The binder covers a surface of an HNH endonuclease from the Bacteroidota/Chlorobiota group where helices, loops and strands present nonpolar side chains among polar and charged ones.

Target sequence: MFFFPRRIPIPTEFYSTETHSPLDSCLVCDCPLLDTDVEYLVEKAIRQHPEYDVQEVIIEYALCLRCHSDLQTKISSASKHALETYFLENTNLHHRASMLLSQNLPGNPAYGGPGSVDPSSDETAIPEGWTDRCIVDGTSINDLHEYQLIGHCIGREMLLTHMPLAIGGPAMDEIMHQLSNETLDELGGFRDEYFGPPESARDIPGPILA

Starting binder: MILIRVLLRQFAKDNGMTKEETDKLMSLYSEKDRTGYMSKEEKAKLLAYVGKFDPDFVGLISYIT

Computed backbone of the complex, before any changes:
């Protein structure tokens, strides 16, 4: 029997700003998500104006894993390789995941028993540093004008794995510059089909991550 | 998924796996499954191989594949 990764209730920062509840259907196929065993990804793109303490959600959507897999087939091999290389060089996702497992292992001093973490931590919250800093460069989201949140959910819960994560605007810009024109065209087509061409959403890389 | 591939390569590096062992690990992760899920048989082979290097990580890999 293997130890399970932690599941938490979906955090409110991943809720729909329209309904004030979790996103409930896949953007592409419209399948229901919340009362199912379907796995899905949630992406939110946020723009903020620190001088006025104002945040604006530019894009929020959920994408079931089947539709995400289909979209991934439209990403060029060159772009997939570039993205893989970029994240391999600039992140440590294995370390993040290993910290959760080491906290839950029997005999770890910070581990209180099977299925538990550090007794002083909030077991229903995203770990500190996971979505409050860019996963690429560690920049606090409070110092950014734009950032993206990505989470992995099943039903009404979020899985804590290498996700949830945040990516800042500067890192997103670097990512976009590494993509092939074919990939940029596909992402632009996806954005235009599902979100229209709002000025602020044009520069966000969309659903190529995760 | 691209980030799962990154995690698997980082796992291999951190466990000191050779290039041959890393290539085998990556070959066991199916990117050609258009359903978004690995088959039960594919998943079992991947998990068995991961377990040779770090049994404690098998549960996590099972959840993300």
């Amino acid at each position: 029997m293997f130890f399970f990764p932690r599941r938490i209730p979906i955090p409110t920062e991943f809720y729909s700003t329209e309904t004030h509840s979790p996103l409930d259907s896949c953007l592409v196929c419209d399948c229901p998500l919340l009362d199912t065993d379907v796995e899905y990804l949630v992406e939110k793109a946020i723009r903020q104006h620190p001088e006025y303490d104002v945040q604006e959600v530019i894009i929020e959507y959920a994408l079931c894993l089947r539709c995400h897999s289909d979209l991934q087939t439209k990403i060029s091999s060159a772009s997939k390789h570039a993205l893989e290389t970029y994240f391999l060089e600039n992140t440590n996702l294995h370390h993040r995941a290993s910290m959760l497992l080491s906290q839950n292992l029997p005999g770890n001093p910070a581990y209180g028993g099977p299925g538990s973490v550090d007794p002083s931590s909030d077991e229903t919250a995203i770990p500190e540093g996971w979505t409050d800093r860019c996963i690429v460069d560690g920049t606090s989201i409070n110092d950014l004008h734009e950032y993206q949140l990505i989470g992995h959910c099943i039903g009404r819960e979020m899985l804590l794995t290498h996700m949830p994560l945040a990516i800042g605007g500067p890192a997103m810009d670097e990512i976009m510059h590494q993509l092939s024109n074919e990939t940029l065209d596909e992402l632009g087509g996806f954005r235009d089909e599902y979100f229209g061409p709002p000025e602020s959403a044009r520069d966000i890389p969309g659903p190529i991550l995760a | 998924m691209i980030l799962i591939r990154v995690l698997l390569r980082q796992f291999a590096k951190d466990n000191g796996m050779t290039k041959e062992e890393t290539d085998k690990l990556m070959s066991l992760y199916s990117e050609k499954d258009r359903t978004g899920y690995m088959s039960k048989e594919e998943k079992a082979k991947l998990l068995a191989y991961v377990g040779k290097f770090d049994p404690d990580f098998v549960g996590l890999i099972s959840y993300i594949t």

The binder's first helix lies against target E84, F87, L88, L93 and H94, and its fourth reaches target P5, A97 and T161. All structures and effects on binding described here are computed, not measured. Each mutant is built on and compared with the reference, the best design so far.

## Q10L/T35S

With Q10L/T35S, the modelled interface deteriorates sharply. Binder Q10 hydrogen-bonds to the backbone of target T91, L93 and H94, which a leucine side chain cannot do. Binder position 35 makes only glancing contact either way, so Q10L is the likelier cause, though it is not tested alone.

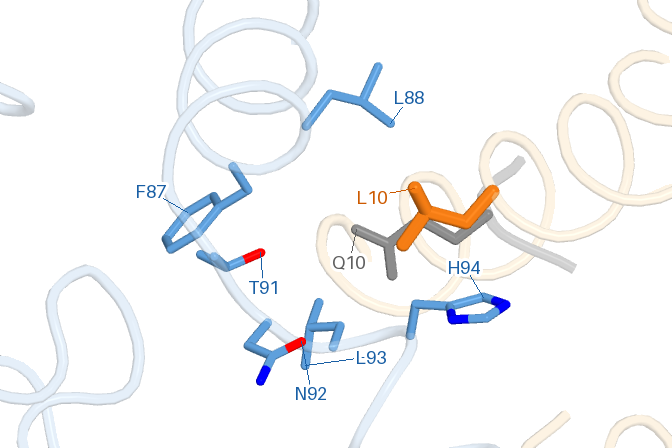
Q10L, with the old side chain gray, the new one orange, and target residues including T91, L93 and H94 blue. The close-ups each come from a single predicted structure, whose polar contacts are dashed; some don't hold up in repeat predictions, and the text doesn't count them.

## R5H

R5H is expected to be a far weaker binder. Binder R5 forms a salt bridge with target E84, and the shorter, mostly neutral histidine probably cannot replace it. The mutant cannot be placed reliably on the target.

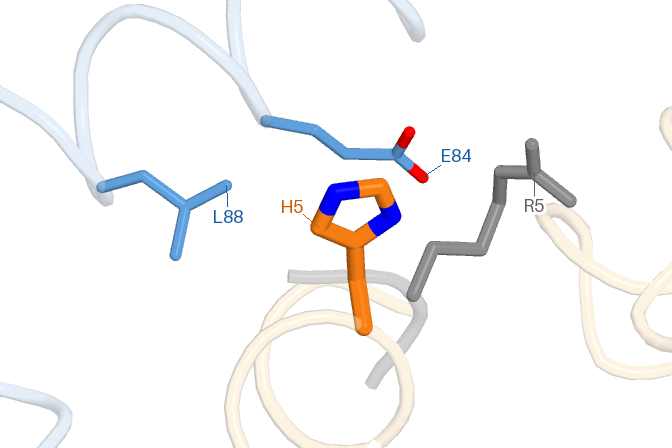
R5H beside target E84 and L88.

## I4T

The modelled interaction gets stronger with I4T, which becomes the reference. Both side chains only graze target H162. Elsewhere, binder F57 gains target S98 and binder M1 loses target L65, but these contacts do not clearly explain the gain.

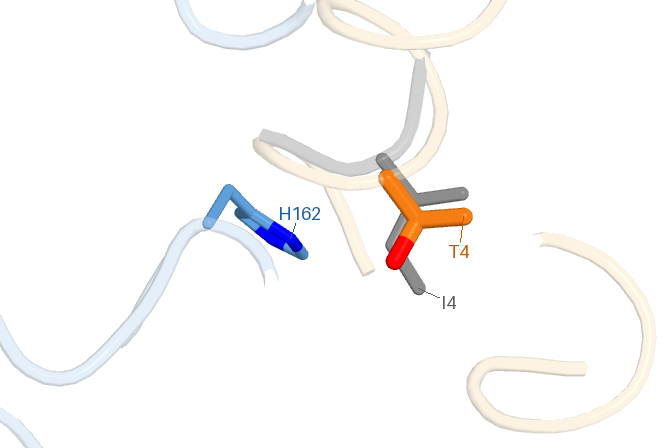
I4T beside target H162.

## L3D/L60I

L3D/L60I is about as likely to bind as the reference, by the model, and is not kept. Binder D3 trades leucine's nonpolar contacts with target F87, L93 and A210 for a hydrogen bond to H162. Binder I60 retains target P5 and L101 but loses A97 and T161.

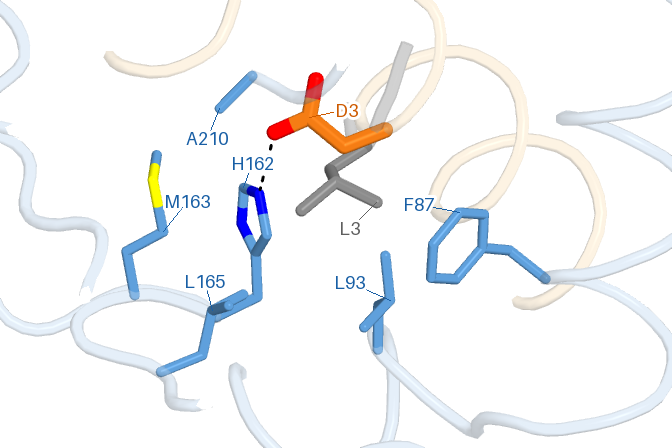
L3D with target F87, L93, H162 and A210.

## V6Y

By the model, V6Y is much less likely to bind. Binder V6 nestles among target E84, F87, L88 and L93, where a tyrosine ring is probably too large. No dependable binding arrangement emerges for the mutant.

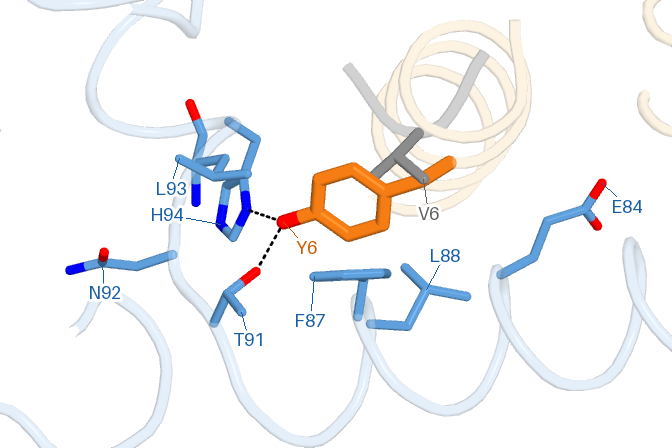
V6Y with target E84, F87, L88 and L93.

## V6L/F11W

V6L/F11W makes the modelled interaction much weaker. Binder L6 loses target E84 and F87, while W11 gives up phenylalanine's contact with target H94. The binder shifts, and its L3 leaves target F87, L93 and A210. Extra bulk at either mutated position could be responsible.

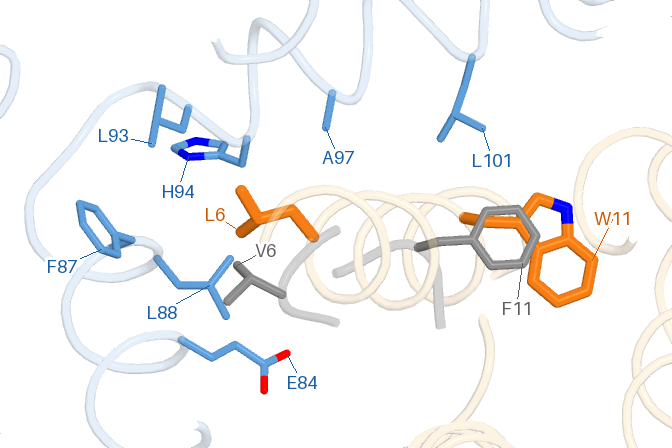
V6L/F11W with target F87, L88, L93, H94 and L101.

## N15S/Y63F

The modelled interface is essentially unchanged by N15S/Y63F, so the reference stays. Binder F63 still meets target P5, R7 and L159 but lacks the hydroxyl for tyrosine's hydrogen bond to R7. Binder S15 loses a faint contact with target H94. Neither interaction appears essential.

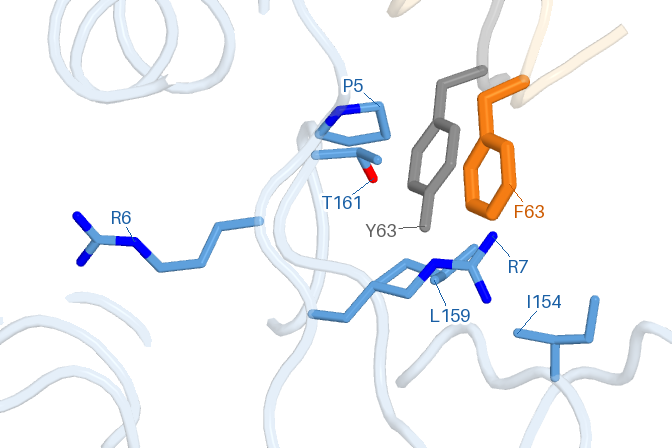
Y63F with target P5, R7 and L159.

## I2K

A far weaker binder is expected from I2K. Binder I2 rests against target L83, and a charge is presumably costly in that nonpolar setting. The mutant's placement is too uncertain to assign new contacts.

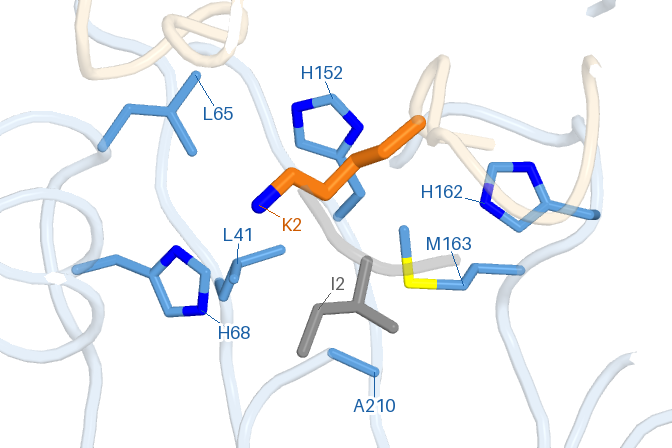
I2K laid onto the reference pose, with target L41, L65, H68 and A210.

## L60I

With L60I alone, the modelled interface improves, and the mutation is carried forward. Binder I60 keeps target P5, A97 and L101 but releases T161. Binder Y63 picks up that threonine and hydrogen-bonds to the backbone of target P5, so the altered branching may help the fourth helix settle. The comparison with L3D/L60I suggests that L3D cancels this benefit.

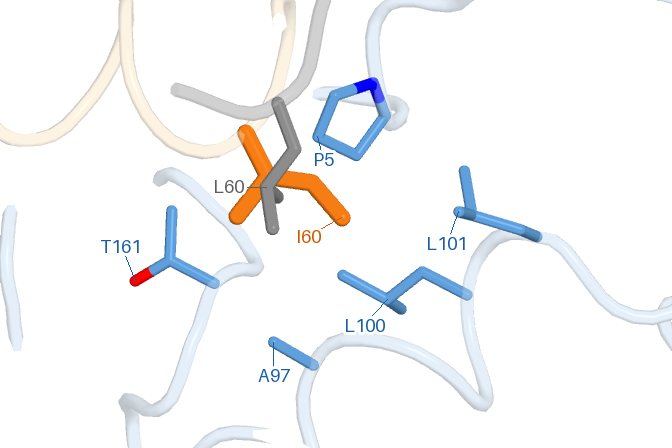
L60I with target P5, A97, L101 and T161.

## Q10I

The modelled interaction gets much weaker with Q10I. Isoleucine touches target H94 and L101, but the hydrogen bonds to the backbone of T91, L93 and H94 vanish and the binder shifts. As with leucine, nonpolar contact seems a poor substitute for glutamine's amide.

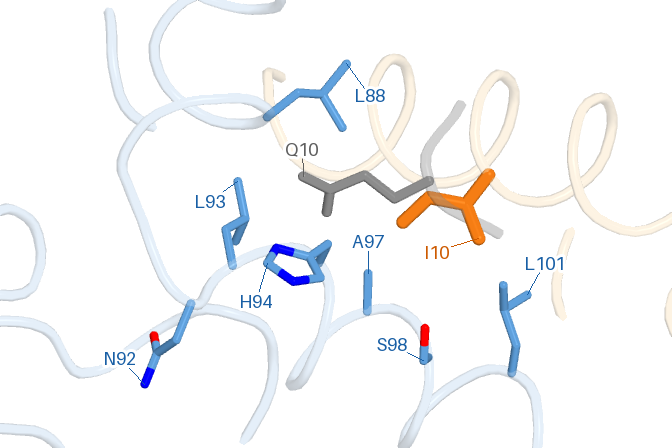
Q10I with target N92, L93, H94 and L101.

## F11L/D56E

F11L/D56E is less likely to bind, by the model. Binder L11 still meets target H94, and binder position 56 remains marginal. In the fourth helix, however, F57 loses target H94 and A97, and I60 loses target P5. Either mutation could cause this loosening.

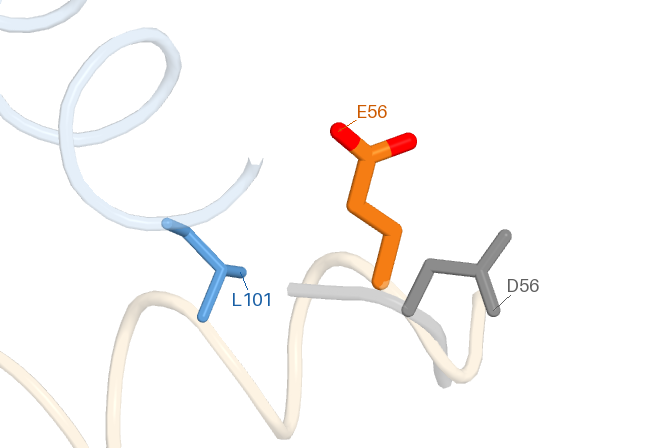
D56E near target L101, with the old binder laid onto the new pose.

## Y37K

Y37K leaves the modelled interaction about as strong as before and is not adopted. In this binder loop, lysine preserves the contact with target L65 and adds a salt bridge to E39. Exposed ion pairs compete with water, which may explain the lack of benefit.

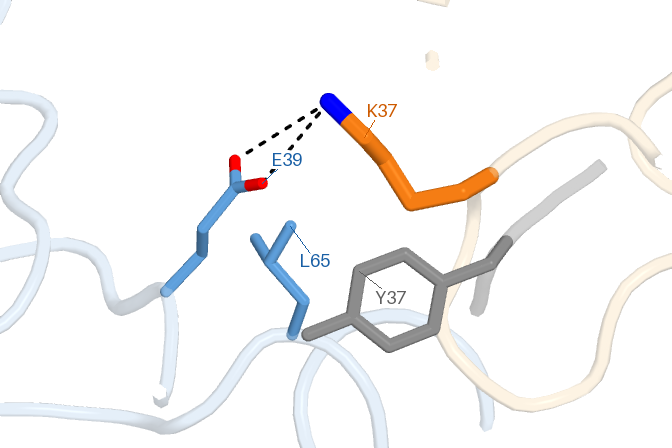
Y37K with target E39 and L65.

## F11Y/Y63D

F11Y/Y63D is expected to be a stronger binder and becomes the reference. Binder Y11 stays against target H94, while D63 keeps target P5 but sheds F4, L159 and T161. Elsewhere, binder T4 gains a hydrogen bond to target H162, and binder M1 reaches target L41 and M163. Aspartate may suit the positive charge of nearby target R7, but no salt bridge appears and neither mutation is isolated.

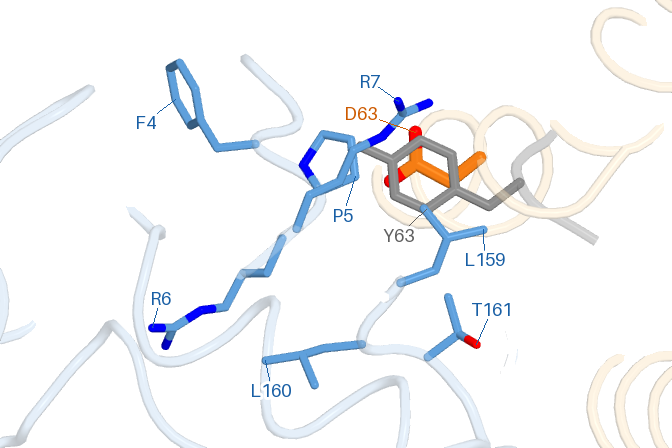
Y63D with target F4, P5, R7, L159 and T161.

## R34E

The modelled interface deteriorates with R34E. This second-helix position hardly reaches the target in either form, so the charge reversal probably acts indirectly. Binder K32 loses its salt bridge to target E39, and binder G36 and T4 lose hydrogen bonds to target S69 and H162, respectively.

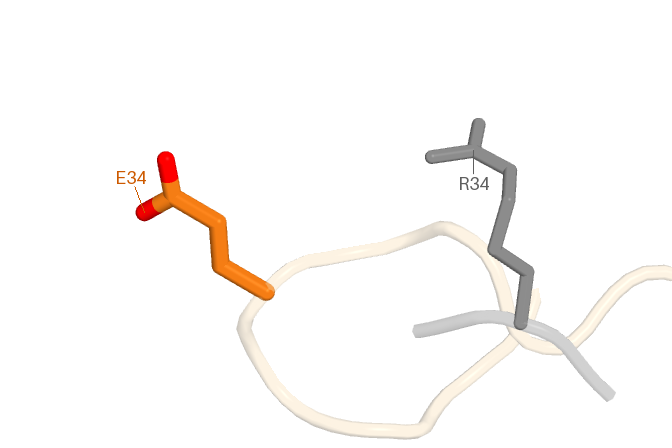
R34E, with the old binder laid onto the new pose and no target residue near enough to draw.

## Y11E/I64F

The model makes Y11E/I64F far less likely to bind. Binder E11 adds a hydrogen bond to target H94, but binder F64 keeps only target T161, losing isoleucine's contacts with H152 and H162. A poor fit at position 64, the missing ring at position 11, or both may outweigh the new bond.

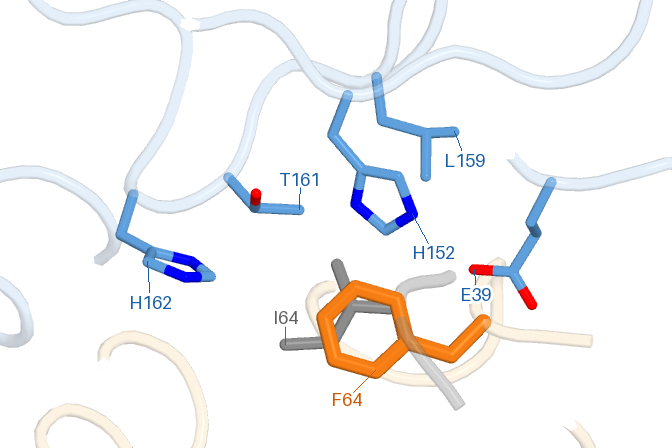
I64F with target H152, T161 and H162.

## R5Q/D63K

With R5Q/D63K, the modelled interaction gets weaker. Neutral binder Q5 loses the salt bridge to target E84, while K63 still touches target P5 but brings a positive charge close to target R7. Both changes look electrostatically unfavorable, and their effects cannot be separated.

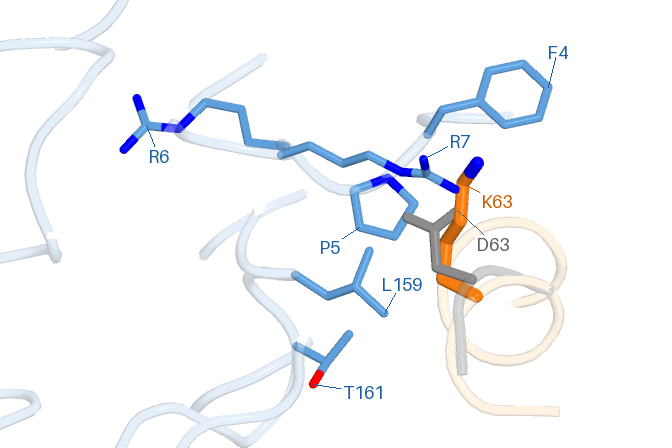
D63K with target P5, R6 and R7.

## V6M/D63P

V6M/D63P is expected to be a much weaker binder. The binder shifts, its positions 3 and 6 both lose target L93, and P63 makes no lasting contact where aspartate met target P5. Methionine may crowd the valine site, and proline may also disturb the fourth helix.

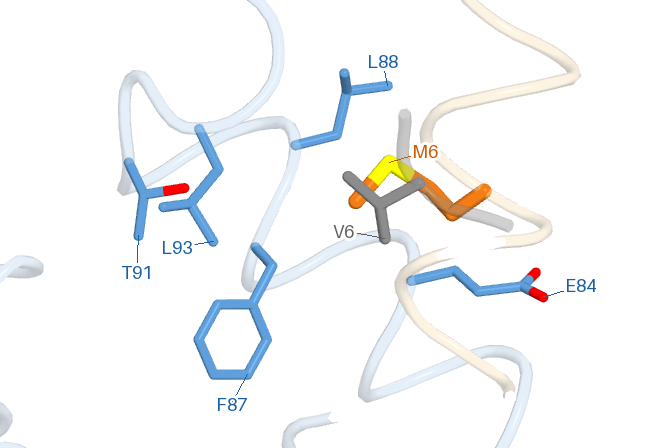
V6M with target E84, F87, L88 and L93.

## What the target wants

The best design overall carries I4T/F11Y/L60I/Y63D and is expected to be a far stronger binder than the start.

Final binder: MILTRVLLRQYAKDNGMTKEETDKLMSLYSEKDRTGYMSKEEKAKLLAYVGKFDPDFVGIISDIT

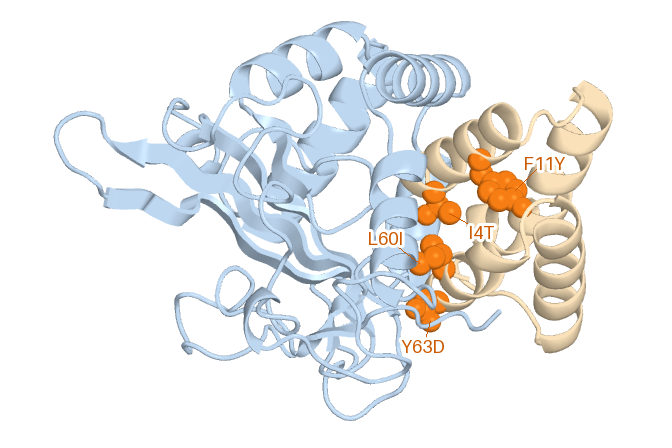
The final complex, with the target pale blue, the binder pale orange, and side chains that differ from the start as orange spheres.

The predictions favor a first helix with a closely fitted nonpolar face: binder I2 against target L83, L3 against target F87 and L93, and a compact V6 among target F87, L88 and L93. Beside these, they favor glutamine at binder position 10 to hydrogen-bond with the target backbone, arginine at 5 to pair with target E84, and a small polar threonine at 4 near target H162. Phenylalanine or tyrosine at binder position 11 appears to suit target H94.

In the binder's fourth helix, the predictions favor isoleucine at 60. They also lean toward isoleucine at 64 and aspartate at 63, although these preferences, like that at 11, rest on paired mutations.

By the model, the binder changes to avoid are larger side chains at 6, nonpolar ones at 10, charges at 2 or 3, loss of the positive charge at 5, charge reversal at 34, and possibly lysine or proline at 63.